# Side-chain requirements of a minibinder against a DUF4160 domain-containing protein

A surface that mixes small nonpolar side chains with charged ones poses two problems at once. A binder must fit closely enough to exclude water from the nonpolar part, while leaving each nearby charge either solvated or paired. The site considered here, on a DUF4160 domain-containing protein, is such a surface, formed by a helix, a short strand and the adjoining loop.

Target sequence: MPEICRFFGIIISLYWKDHNPPHIHFSYGSYECSISVLDRIVDGQAPAKVIAKVNQWMDLHEAEILSLWEKAQRGDKIDKIEPLK

The starting design is a helical minibinder of 69 residues: SLKRIKKIISLIKSIKSTIKDARKIYKKAKKLLEHGHGHDDDDEEDVLAMIIILATRARAIMRAYAALA

Predicted complex (target, then binder):
Amino acid sequence: MPEICRFFGIIISLYWKDHNPPHIHFSYGSYECSISVLDRIVDGQAPAKVIAKVNQWMDLHEAEILSLWEKAQRGDKIDKIEPLK
Amino acid sequence: SLKRIKKIISLIKSIKSTIKDARKIYKKAKKLLEHGHGHDDDDEEDVLAMIIILATRARAIMRAYAALA
Repeated sequence: MPEICRFFGIIISLYWKDHNPPHIHFSYGSYECSISVLDRIVDGQAPAKVIAKVNQWMDLHEAEILSLWEKAQRGDKIDKIEPLK
Repeated sequence: SLKRIKKIISLIKSIKSTIKDARKIYKKAKKLLEHGHGHDDDDEEDVLAMIIILATRARAIMRAYAALA
């Protein structure tokens, strides 16, 4: 499971060849969640402040995340994305 | 078509989930008013974070609606 970004103690990853629709995984301490890129529905539990930060980062990088999703579907190289500042 | 109906059902589910979360925010905000204290900054920050999450979901709902039209 390649890590694609980390910031503020949040680690964001993709799985290889995962099921649609596009989604990413994030962890914060013992919390582990996934979030759908297009509808932003979260599966799992995390502090609201963490989910808000993940959503803010996704807003800035949505096109890049979708591009990496397609690369993960093909088994292509996964690059990292700029963290939230 | 069946494909379009499935998309409409998914959109309704997203709206229902968003409404459920908005009710939670309202209850939390009401409790802040009932306590009448000014040093509970973490609760206010949590409400603001929840509003950010709601705004993001509302935008996603609007994008899904536009794709149906």

Every structure and outcome described here is computed, and none rests on a binding measurement. Each trial is compared with the baseline, the best design up to that point.

## The ends and middle of the binding helix

The first trial, Asp42Pro, reduces predicted binding. In the baseline, Asp42 lies early in the binder's second helix and forms a salt bridge with target Lys49. The variant cannot be placed reliably on the target. Proline removes both the charge and a backbone hydrogen-bond donor, so either the lost pairing or a disturbed helix could be responsible.

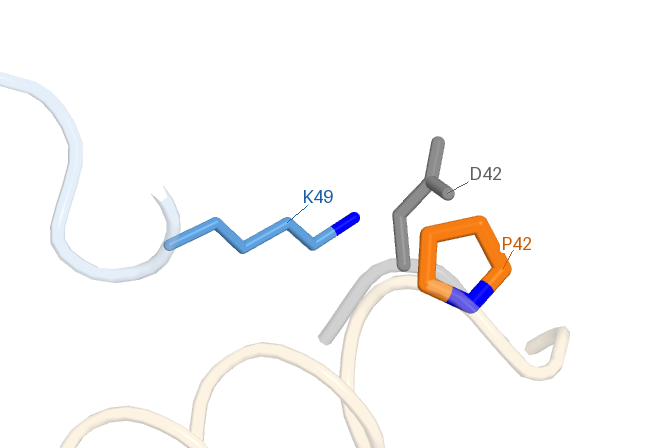
Binder Asp42Pro beside target Lys49, with the old side chain in gray, the new one in orange and the target residue in blue. Dashes in these pictures mark polar contacts in a single prediction; the text follows the consensus of the predictions, so the two can differ.

With Ala60Asn + Arg63Asn, predicted affinity falls sharply. Binder Ala60 rests against Asp39 in the target loop. Binder Arg63 hydrogen-bonds to the backbone of target Leu38 and pairs with target Glu62, despite the nearby positive charge of target Arg40. No dependable complex is obtained for the variant. Asparagine may be too large at one position and too short at the other, but the effects cannot be separated.

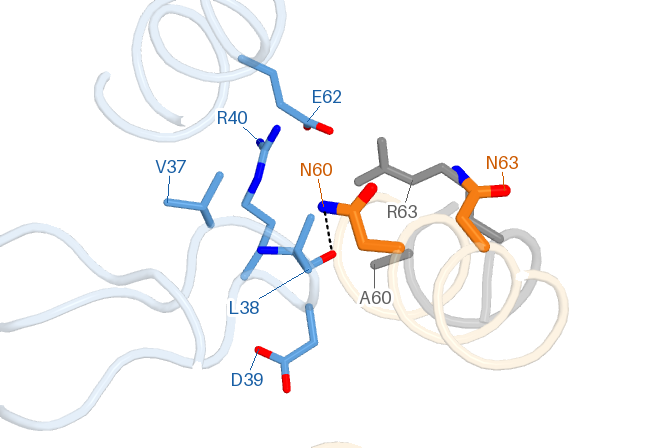
Ala60Asn + Arg63Asn with target Leu38, Asp39, Arg40 and Glu62.

Ile53Val + Arg57Phe is predicted to be strongly deleterious. Binder Ile53 sits against a nonpolar patch of target Ala48, Ile51 and Ala52, while binder Arg57 only grazes target Asp39, Arg40 and Val42. Valine offers the patch one carbon fewer, and phenylalanine brings a rigid ring to a partly charged edge. Either could matter, and the variant's binding mode is uncertain.

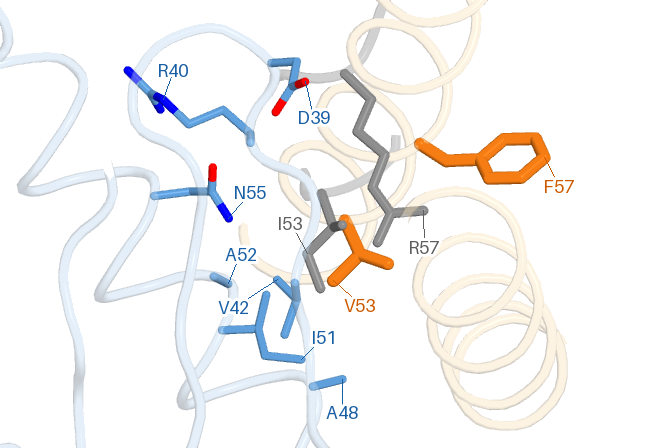
Ile53Val + Arg57Phe with target residues including Asp39, Arg40, Ala48, Ile51 and Ala52.

Ile52Glu improves predicted binding and enters the baseline. The binder's isoleucine lies against target Ala52, whereas the glutamate contacts target Gln56 and forms a hydrogen bond with it. The close approach of like charges between binder Arg59 and target Arg40 also disappears. The position seems to suit a polar group that can accept a hydrogen bond from the glutamine amide.

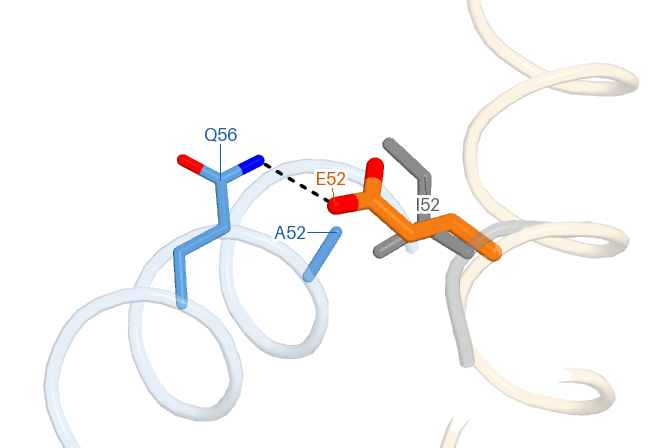
Ile52Glu with target Ala52 and Gln56.

## The strand edge and the binder's first helix

Predicted binding is greatly reduced by Arg57Trp. In the new baseline, binder Arg57 lies along Arg40 and Ile41 of the target strand, but the variant finds no convincing position. Arginine can lay its flexible stem on a surface while keeping its charged tip in water, an arrangement that a bulky indole probably cannot reproduce.

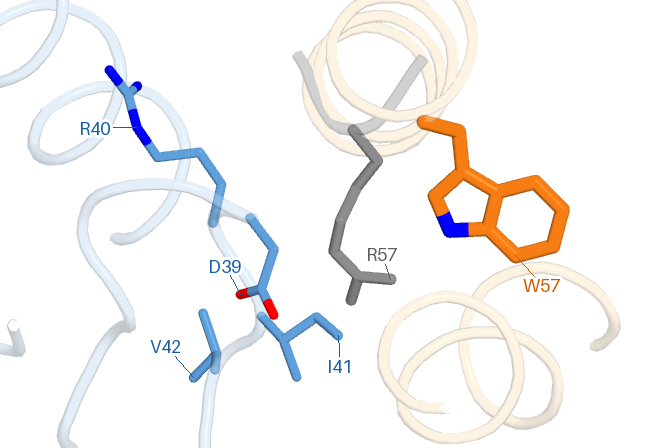
Arg57Trp laid onto the baseline pose, with target Asp39, Arg40, Ile41 and Val42.

With Lys7Ala + Ser17Lys, predicted affinity rises, and both changes are carried forward. Both positions are in the binder's first helix, and neither touches the target consistently before or after, so the contacts do not explain the gain. Alanine and lysine both favor helices more than the residues they replace, which may help the fold.

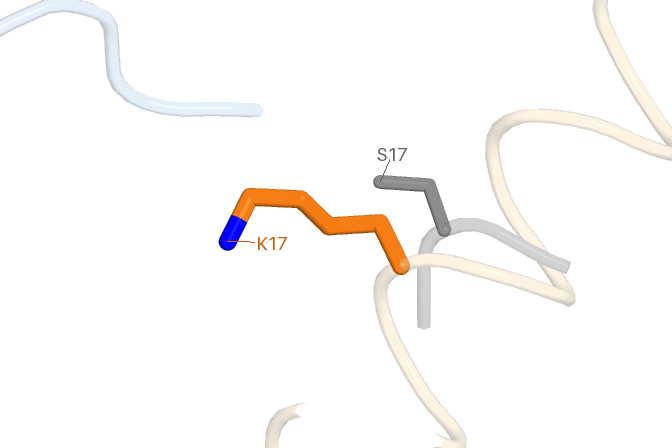
Ser17Lys, with no target residue near enough to be drawn.

## Contacts along the target helix and loop

Arg59His is predicted to be deleterious. Binder Arg59 forms a salt bridge with target Asp59, while the histidine keeps no persistent contact. Being shorter and mostly uncharged at neutral pH, histidine is probably a poor partner for that carboxylate.

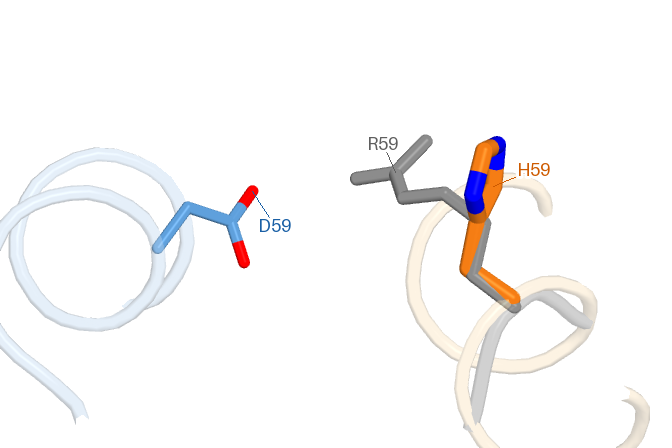
Binder Arg59His opposite target Asp59.

Thr56Gln + Arg59Lys brings a large fall in predicted affinity. In the baseline, binder Thr56 fits against target Arg40 and Asn55, one helical turn from the salt bridge between binder Arg59 and target Asp59. The variant's placement is too uncertain for its contacts to be read. Lysine preserves the charge, which casts some suspicion on the longer glutamine, although the trial isolates neither.

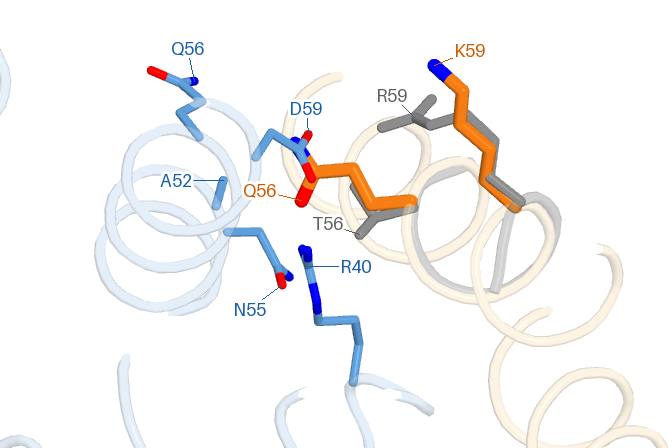
Thr56Gln + Arg59Lys laid onto the baseline pose, with target residues including Arg40, Asn55 and Asp59.

Glu45Trp reduces predicted binding. Binder Glu45 joins binder Asp42 in pairing with target Lys49, whereas tryptophan only brushes that lysine. The larger side chain apparently gives up a salt bridge without finding a surface to bury in return.

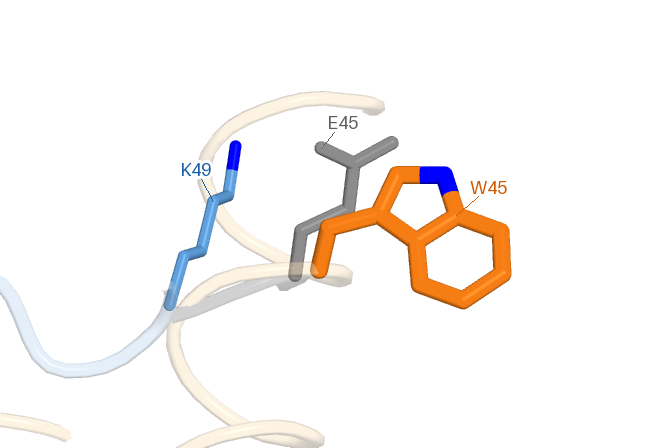
Glu45Trp beside target Lys49.

For Thr56Met + Arg57Met, predicted affinity falls steeply. The baseline sets binder Thr56 against target Arg40 and Asn55, and binder Arg57 against target Ile41. The double variant yields no trustworthy arrangement. Flexible nonpolar chains seem unable to stand in for this pair, though the loss cannot be divided between them.

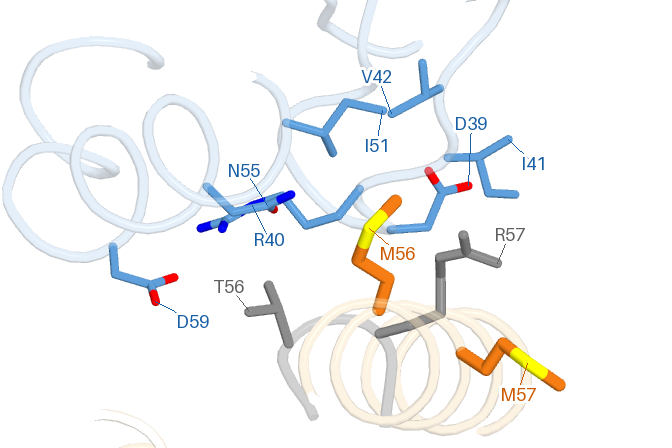
Thr56Met + Arg57Met with target residues including Arg40, Ile41 and Asn55.

Ala60Glu is predicted to be highly deleterious. The methyl group of binder Ala60 meets target Asp39, and with glutamate in its place the complex is no longer well defined. Crowding of the loop and repulsion between carboxylates are both plausible. Crowding would also fit the earlier paired trial that put asparagine here.

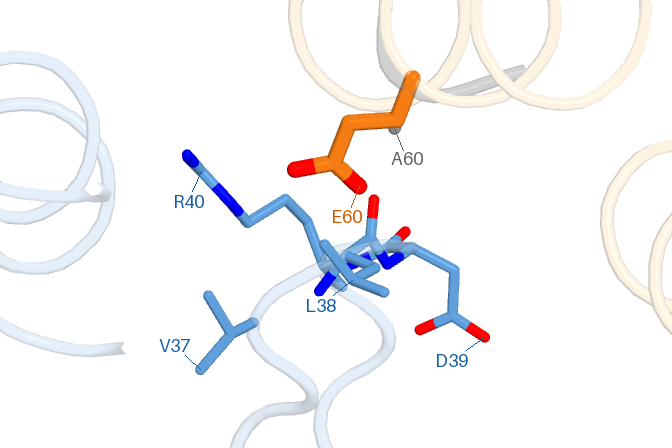
Ala60Glu laid onto the baseline pose, with target Val37, Leu38, Asp39 and Arg40.

Ala49Ile greatly reduces predicted binding. Like the binder's alanine, the isoleucine touches target Ala48 and Lys49. Elsewhere, binder Ser14 gains a hydrogen bond to target Asp39 and binder Arg57 gains contact with target Arg40, but binder Asp42 loses its salt bridge to target Lys49. The branched side chain may wedge the helices into a poorer alignment, for which the added contacts do not compensate.

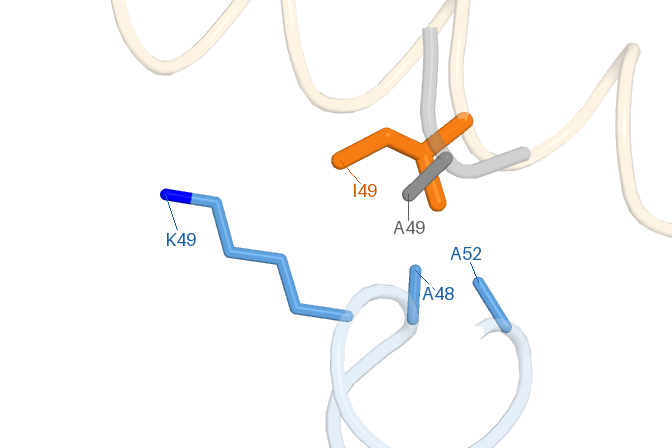
Ala49Ile against target Ala48, Lys49 and Ala52.

With Arg57Glu, predicted affinity falls a long way. Binder Arg57 leans on target Ile41, and the variant has no reliably modelled interface. Glutamate shortens the side chain and may be repelled by target Asp39. Since tryptophan is also unfavorable here, the position appears to need arginine's combination of reach, flexibility and positive charge.

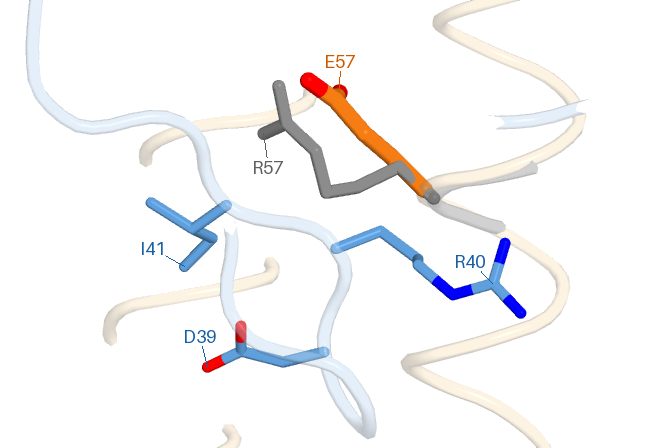
Arg57Glu laid onto the baseline pose, with target Asp39, Arg40 and Ile41.

Asp46Gly + Thr56Asn is predicted to be severely deleterious. Binder Asp46 makes only marginal contact with target Ala48 and Lys49, while binder Thr56 is seated on target Arg40 and Asn55. How the variant would dock is unresolved. Glycine may loosen the helix, and asparagine lacks threonine's methyl group and compact shape, so either change could contribute.

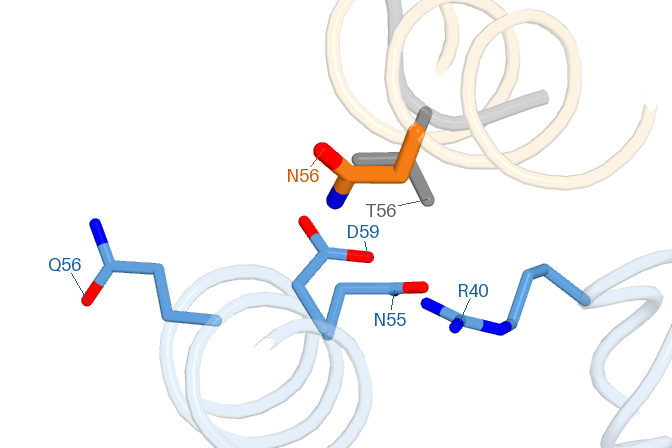
Thr56Asn with target Arg40, Asn55, Gln56 and Asp59.

## The flanks and center of the interface

Predicted binding is much reduced by Met50Gln. Binder Met50 scarcely reaches target Ala48. Glutamine makes fuller contact with it, but the salt bridge from binder Asp42 to target Lys49 is lost. A polar amide may be costly against a methyl group that offers no hydrogen bond, or methionine may support the binder's own packing.

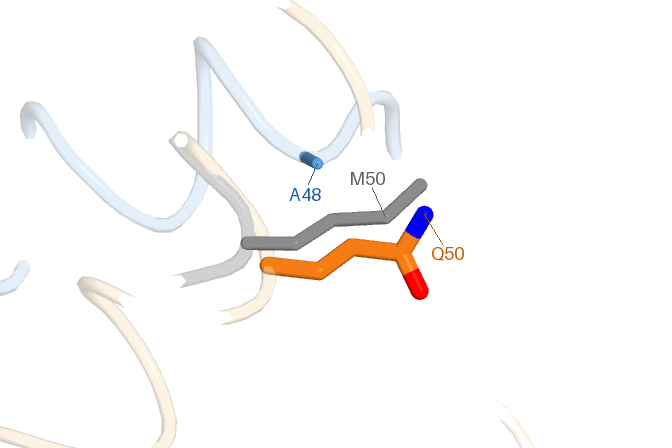
Met50Gln beside target Ala48.

Asp21Leu is predicted to be beneficial and joins the baseline. Neither residue at this position in the binder's first helix holds a lasting contact with the target, so the interface offers no direct explanation. Leucine has a much higher helix propensity than aspartate and may stabilize the fold.

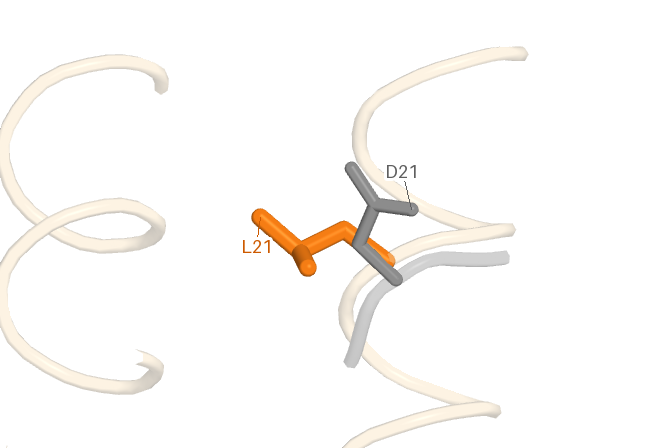
Asp21Leu, with no target residue close enough to be shown.

Thr56Gln + Arg59Lys, applied to this updated baseline, again makes predicted affinity fall sharply. This time the contacts can be read. Binder Lys59 keeps the salt bridge with target Asp59. Binder Gln56 still touches target Asn55 and adds a hydrogen bond to target Asp59, but it lacks threonine's contact with target Arg40. Further along the helix, binder Asp42 loses its pairing with target Lys49. Together the changes seem to shift how the helix sits, at a cost greater than the value of the new hydrogen bond.

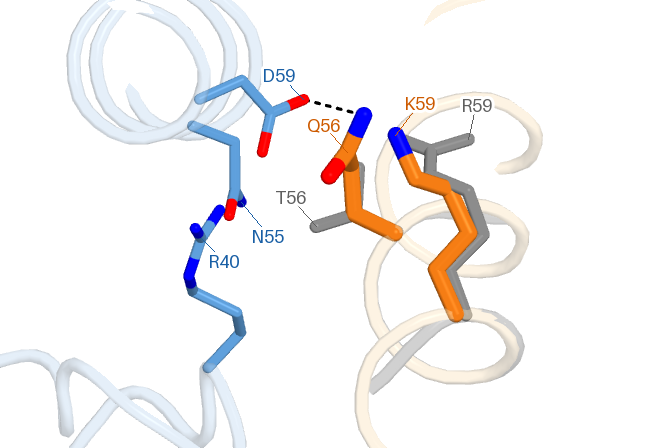
Thr56Gln + Arg59Lys with target Arg40, Asn55 and Asp59.

## The interface as a whole

The best design carries Lys7Ala + Ser17Lys + Asp21Leu + Ile52Glu. Its predicted binding is greatly improved over the start, and its interface is modelled with confidence. In this complex binder Lys17 touches target Ile41, a contact that is not steady when the change first appears.

Final sequence: SLKRIKAIISLIKSIKKTIKLARKIYKKAKKLLEHGHGHDDDDEEDVLAMIEILATRARAIMRAYAALA

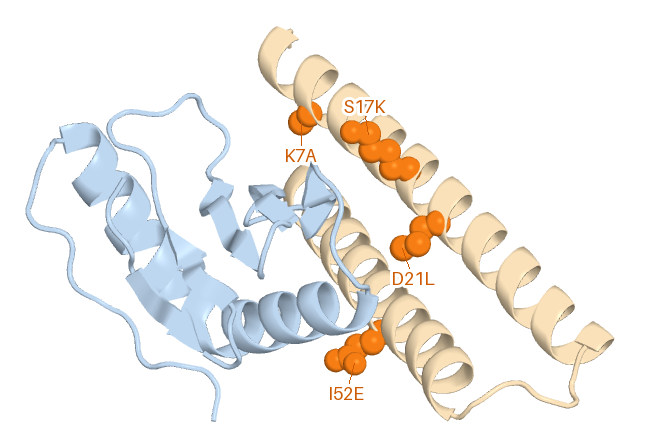
The final complex, with the target in pale blue, the binder in pale orange and the side chains that differ from the start as orange spheres.

The predictions favor a binder whose second helix presents a compact center. Binder Ile53 covers the target's nonpolar patch, with Thr56 seated on target Arg40 and Asn55, although both are varied only in paired changes. Binder positions 49 and 60 are best kept as small as alanine, and methionine is preferred to glutamine at 50.

Around this center, the predictions favor matched polar groups: binder Asp42 and Glu45 for target Lys49, binder Glu52 for target Gln56, and binder Arg59 and Arg63 for target Asp59 and Glu62, respectively. They also favor arginine at binder position 57, beside target Ile41, and helix-forming residues in the first helix. They weigh against proline at binder position 42, added bulk at the two interface alanines, tryptophan or glutamate at 57, and changes that gain a local contact while breaking a salt bridge to target Lys49.